Mutational analysis of a nanobody directed at α-SNAP

A methionine on the first helix of the target lay at the centre of the modelled binding site, with small alanines beside it and a glutamate and an arginine further along the helix. The target was N-ethylmaleimide sensitive fusion protein attachment protein alpha (α-SNAP), isoform CRA_c, from Boreoeutheria, and the sequence used may represent only part of the protein. The binder was a 124-residue nanobody. Every structure and every statement about binding below came from computation rather than experiment.

Target sequence: MDTSGKQAEAMALLAEAERKVKNSQSFFSGLFGGSSKIEEACEIYARAANMFKMAKNWSAAGNAFCQAAQLHLQLQSKHDAATCFVDAGNAFKKADPQEAINCLMRAIEIYTDMGRFTIAAKHHISIAEIYETELVDVEKAIAHYEQSADYYKGEESNSANLSG

Starting nanobody: QVQLVESGGGLVQAGDSLTLSCAASGRTFSIRANGWFRQHPGKEREFVASITVLLGSTYYADSVKGRFTISRDDVKNMVYLQMNSLKPEDTAVYYCAAIVARDEDDPDDEEVYWGQGTQVTVSS

Residues were numbered sequentially along each chain, without an antibody numbering scheme. In the starting model, that methionine, target Met11, was surrounded by binder Phe37, Phe47, Ser50 and Ile99. The binder's CDR2 loop met target Glu18, and acidic residues of CDR3 paired with target Arg19. Each mutant was made from the running best, initially the starting nanobody, and compared with it.

(1) Computationally, the binder carrying A33I, N34W and I99H bound far less favorably than the running best. Binder Ala33 and Asn34, in CDR1, had only grazed target Met11, with Ala33 also near Ala15, while binder Ile99 in CDR3 had packed against target Met11 and Ala12. The mutant had no reliable modelled pose. Added bulk or a polar ring against this nonpolar patch might have been responsible, but the mutations could not be judged separately.

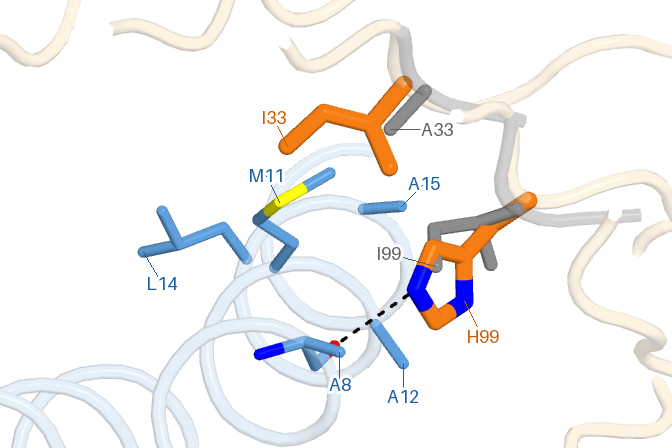
I99H and A33I near target Met11, Ala12 and Ala15, with old side chains in gray, new ones in orange and target residues in blue. These views use one predicted model apiece and draw its polar contacts as dashes; the description keeps to bonds found in a majority of the models.

(2) Swapped into the running best, S57L was predicted to impair binding severely. Ser57 in CDR2 had hydrogen-bonded to target Glu18, whereas leucine, lacking a hydroxyl, only brushed target Tyr45 and Gln67. The backbone of binder Val53 and Leu54 gained hydrogen bonds to Glu18, but binder Asp108 and Glu110 lost their salt bridges to target Arg19. With changes in both loops, the contacts pointed to no single cause.

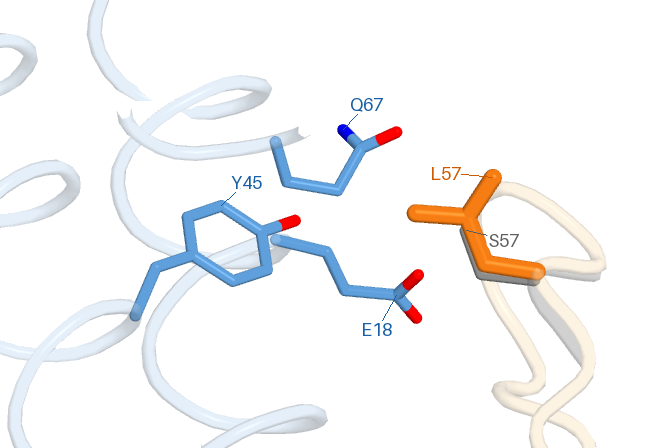
S57L with target Glu18, Tyr45 and Gln67.

(3) The mutant combining N34F, Y59H and I99V was likely a much looser binder than the running best. Tyr59 in CDR2 had lain across target Leu14, Ala60, Asn63 and Ala64, spanning neighbouring helices. This mutant shrank both that ring and binder Ile99, and enlarged residue 34 beside target Met11. It could not be placed on the target with confidence, and no individual mutation could be blamed.

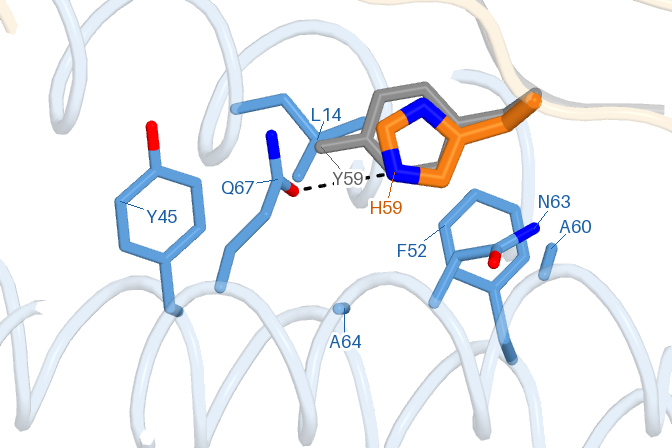
Y59H among target Leu14, Phe52, Ala60, Asn63 and Ala64.

(4) In predicted binding, the A33T mutant was greatly impaired. The binder's alanine had made only slight contact with target Met11 and Ala15, yet threonine left no dependable pose. So light a contact hardly explained the loss. Possibly a branched side chain, like the isoleucine in mutant 1, did not fit here or disturbed CDR1.

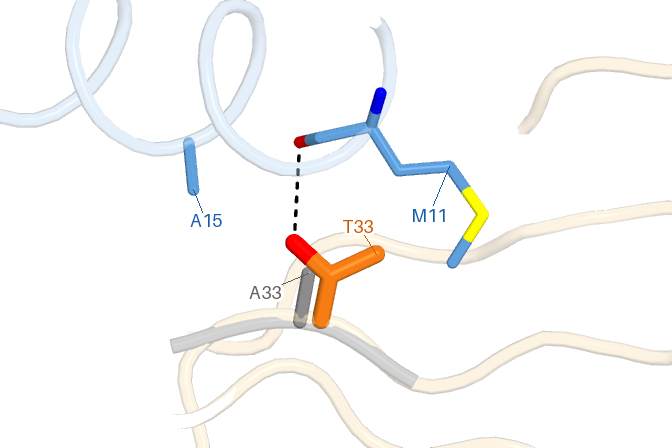
A33T beside target Met11 and Ala15.

(5) The binder carrying Y59D was computed to bind much less favorably than the running best. The tyrosine's packing against target Leu14, Ala60, Asn63 and Ala64 gave way to an uncertain pose. A short, charged aspartate would be expected to cover this largely nonpolar surface poorly and to be costly to bury.

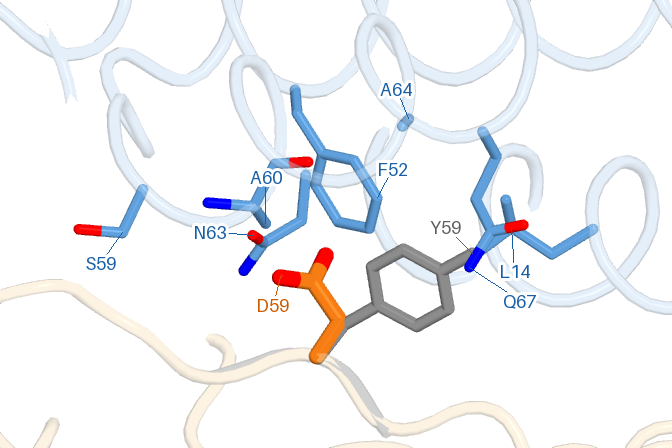
Y59D, laid onto the earlier design's pose, with target Leu14, Phe52, Ala60, Asn63 and Ala64.

(6) Introducing Y59V sharply weakened predicted binding. Valine was nonpolar, but it too yielded no convincing pose in place of the tyrosine's contacts. Together with the aspartate result, this suggested that position 59 needed the reach and broad face of a large ring, and that hydrophobicity alone was insufficient.

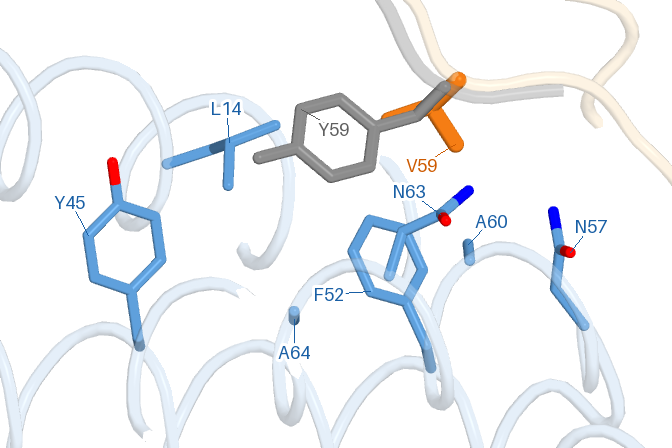
Y59V with target Leu14, Phe52, Ala60, Asn63 and Ala64.

(7) The E110L mutant was predicted to bind more tightly than the running best. Glu110 in CDR3 had formed a salt bridge with target Arg19, whereas leucine packed against target Ala12. Arg19 also lost its salt bridge to binder Asp108 and its hydrogen bond to the backbone of binder Pro107. Covering a nonpolar spot on the helix was apparently worth more than these polar contacts, with which water could compete. E110L was carried forward.

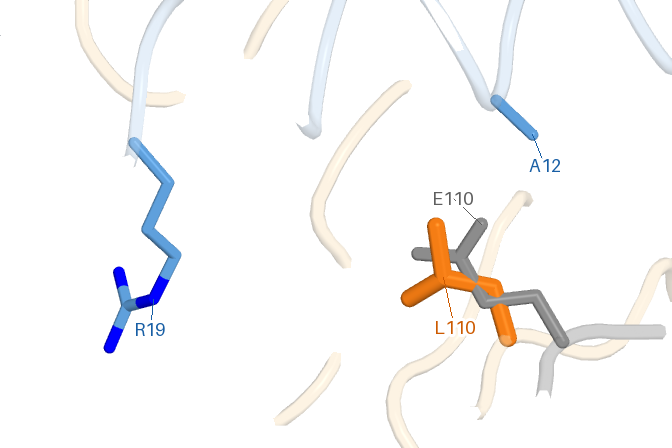
E110L with target Ala12 and Arg19.

(8) With L54I, S57L and D106N together, modelled binding improved. Ile54 in CDR2 kept the leucine's packing against target Glu18, Arg19 and Lys22, and its backbone, like that of binder Val53, gained a hydrogen bond to Glu18. Residue 57 exchanged its hydrogen bond to Glu18 for packing on target Gln67. Residue 106 in CDR3 made no lasting contact before or after. Since S57L alone had been very harmful in mutant 2, its effect seemed to depend on the surrounding sequence. None of the mutations could be credited individually, and all three were retained.

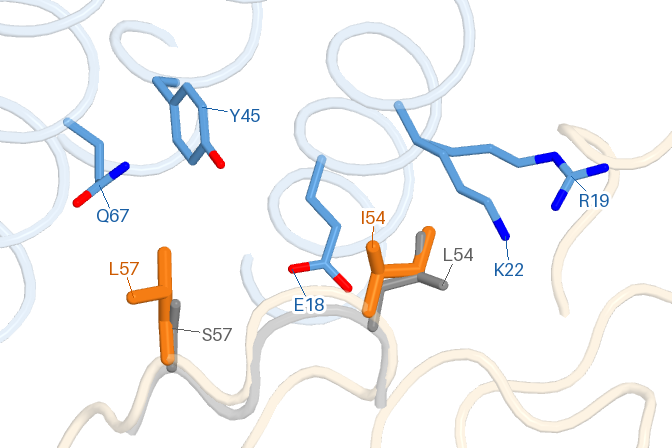
L54I and S57L with target Glu18, Arg19, Lys22 and Gln67.

(9) Computationally, the binder carrying L110Y bound more favorably than the running best. Tyrosine packed on target Ala12, as leucine had, while binder Arg32 gained contact with target Arg19 and binder Tyr59 with target Phe52. A flat ring may have lain better against the helix over the small alanine. This mutant became the running best.

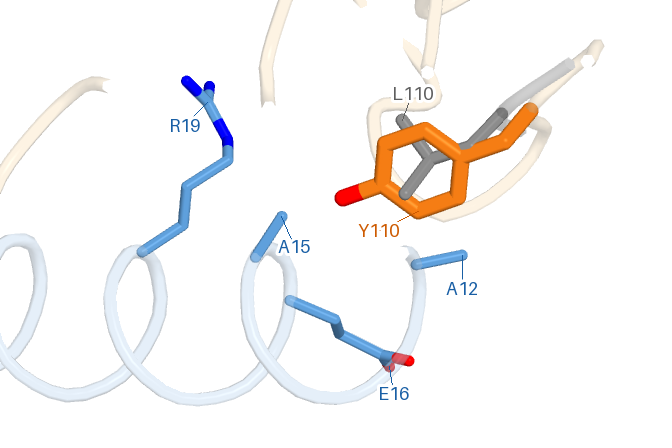
L110Y with target Ala12, Ala15, Glu16 and Arg19.

(10) Placed in the running best, I99Y was predicted to weaken binding greatly. Tyrosine preserved the isoleucine's contacts with target Ala8, Met11 and Ala12 and added a hydrogen bond to the Ala8 backbone. However, binder Arg32, Arg45 and Tyr59 lost their packing on target Arg19, Ser4 and Phe52, respectively. These scattered losses suggested that the larger ring had wedged the partners out of alignment.

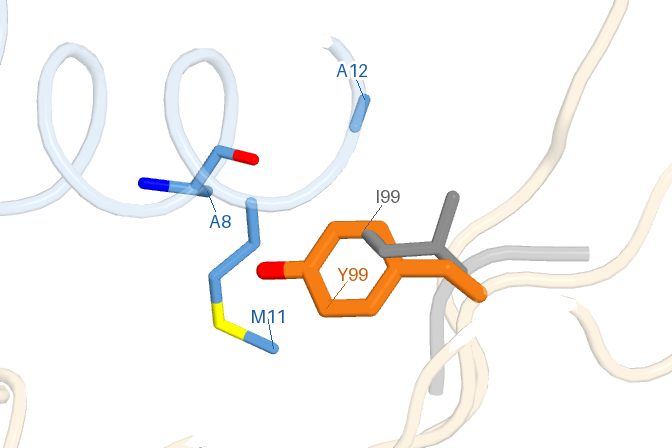
I99Y against target Ala8, Met11 and Ala12.

(11) The G35M mutant was likely a looser binder than the running best. Gly35 in CDR1 had scarcely reached target Met11, and the new methionine packed directly on it. Binder Phe37 and Phe47 lost their own contact with Met11, and binder Arg32 no longer packed on target Arg19. The glycine had probably left room for the target's side chain to settle against the framework rings.

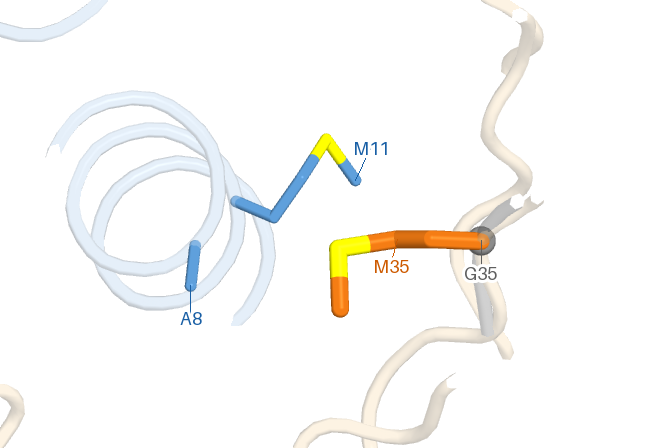
G35M with target Ala8 and Met11.

(12) Predicted binding of the L55R mutant was essentially unchanged. Arginine at this CDR2 position kept the leucine's packing and backbone hydrogen bond with target Glu18 and added a hydrogen bond to target Gln67, while binder Val53 lost its backbone bond to Glu18. The gain and loss may have cancelled, and Leu55 was kept.

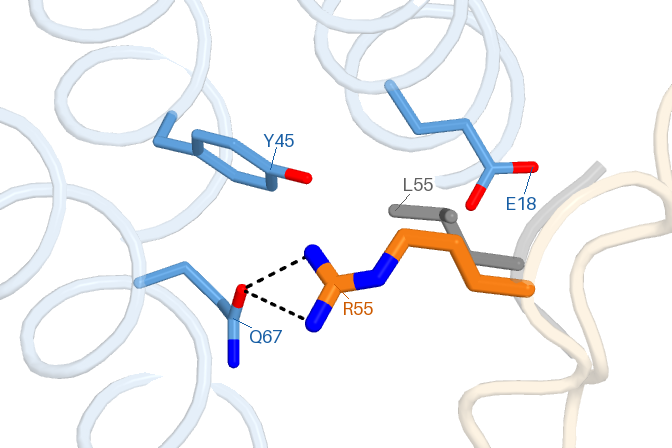
L55R with target Glu18, Tyr45 and Gln67.

(13) In the model, the binder carrying Y110K bound far less favorably than the running best. The tyrosine had rested on target Ala12, but lysine only skimmed Ala12 and Glu16 and formed no salt bridge. Binder Tyr59 also lost contact with target Phe52. A flexible, charged chain seemed a poor substitute for a ring over the alanine.

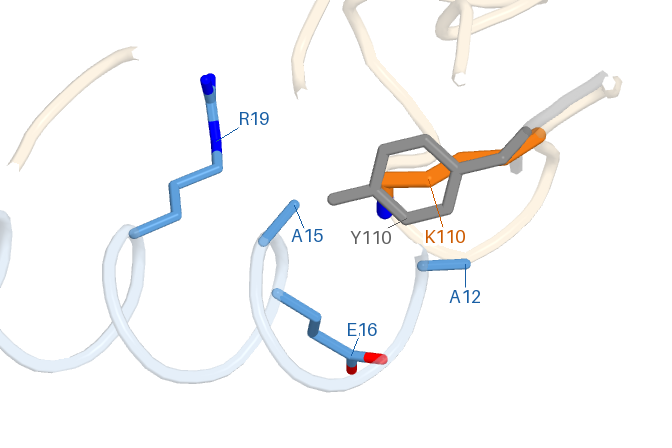
Y110K with target Ala12, Ala15, Glu16 and Arg19.

(14) Swapping in Y110H did not appreciably alter predicted binding. Histidine maintained the packing on target Ala12, consistent with a preference for a flat, largely uncharged ring. Binder Glu44 gained a hydrogen bond to target Thr3 and binder Asp108 a salt bridge to target Lys20, while binder Tyr59 lost contact with target Phe52. Tyr110 was retained.

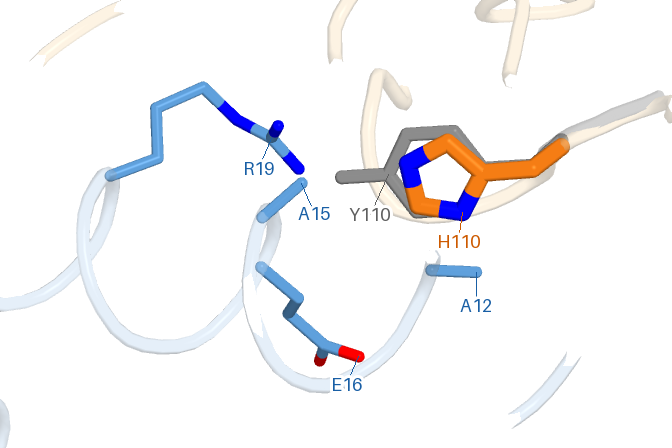
Y110H with target Ala12, Ala15, Glu16 and Arg19.

(15) The P107D mutant was expected to be on par with the running best. Pro107 in CDR3 had made only glancing contact with target Arg19, whereas aspartate packed against it and formed a salt bridge. As in mutant 7, ion pairing with this arginine appeared to count for little, and the proline stayed.

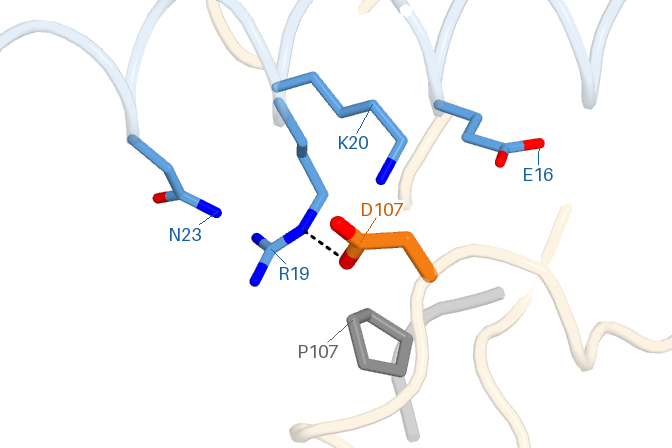
P107D with target Glu16, Arg19, Lys20 and Asn23.

(16) With R32L, L57S and Y110R combined, computed binding was impaired. Binder Arg32 in CDR1 had packed on target Arg19 despite their like charges, and leucine made only faint contact with target Ala15 and Arg19. Ser57 regained its hydrogen bond to target Glu18 in place of packing on Gln67, but binder Val53 and Ile54 lost their backbone bonds to Glu18, and Ile54 its packing there. Arg110 stayed on target Ala12 and formed salt bridges with target Glu9 and Glu16. These gains apparently did not offset the losses, although no mutation was isolated.

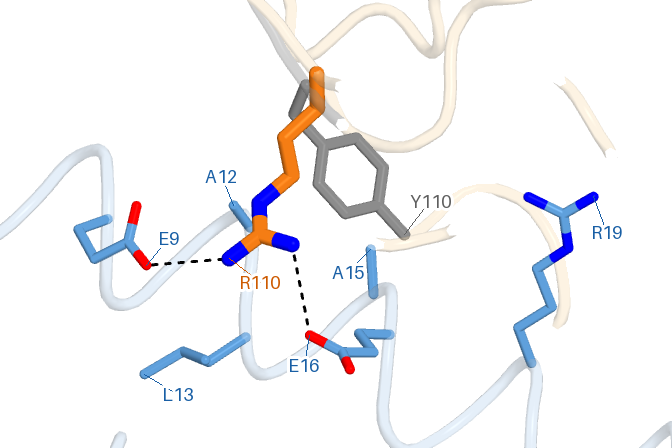
Y110R with target Glu9, Ala12, Glu16 and Arg19.

The best design overall was mutant 9, which differed from the start by L54I, S57L, D106N and E110Y. It had a confidently modelled interface and was predicted to bind far better than the starting nanobody.

Final nanobody: QVQLVESGGGLVQAGDSLTLSCAASGRTFSIRANGWFRQHPGKEREFVASITVILGLTYYADSVKGRFTISRDDVKNMVYLQMNSLKPEDTAVYYCAAIVARDEDNPDDYEVYWGQGTQVTVSS

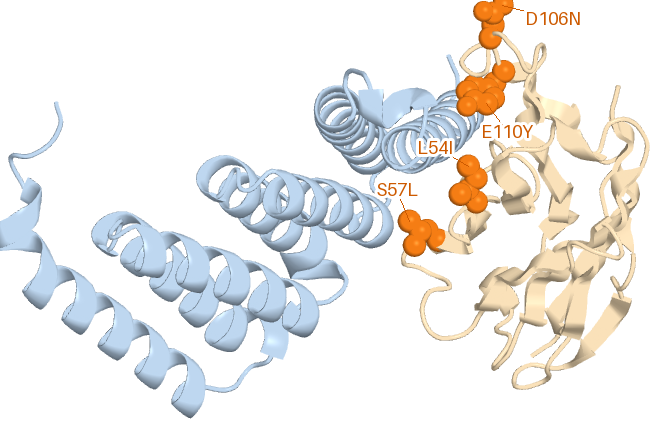
The final complex, with the target in pale blue, the binder in pale orange and the side chains that differ from the start as orange spheres.

The predictions favored a close, nonpolar fit around target Ala8, Met11 and Ala12, supplied by binder Phe37, Phe47 and Ile99, with residues 33 and 35 kept small. They favored tyrosine at binder position 59, bridging target Leu14 and the helix bearing Ala60 and Ala64, and tyrosine or histidine at position 110 over target Ala12. Target Glu18 was held by binder Thr52 and the backbone of residues 53 to 55, with leucine at 57 favored only alongside other mutations. Binder Asp62 and Lys65 maintained polar contacts with target Trp58, Ser59 and Asp96, but were not varied. The predictions argued against extra bulk around Met11, a short side chain at 59, and lysine or glutamate at 110. Added salt bridges and hydrogen bonds offered no predicted advantage when they came at the expense of packing.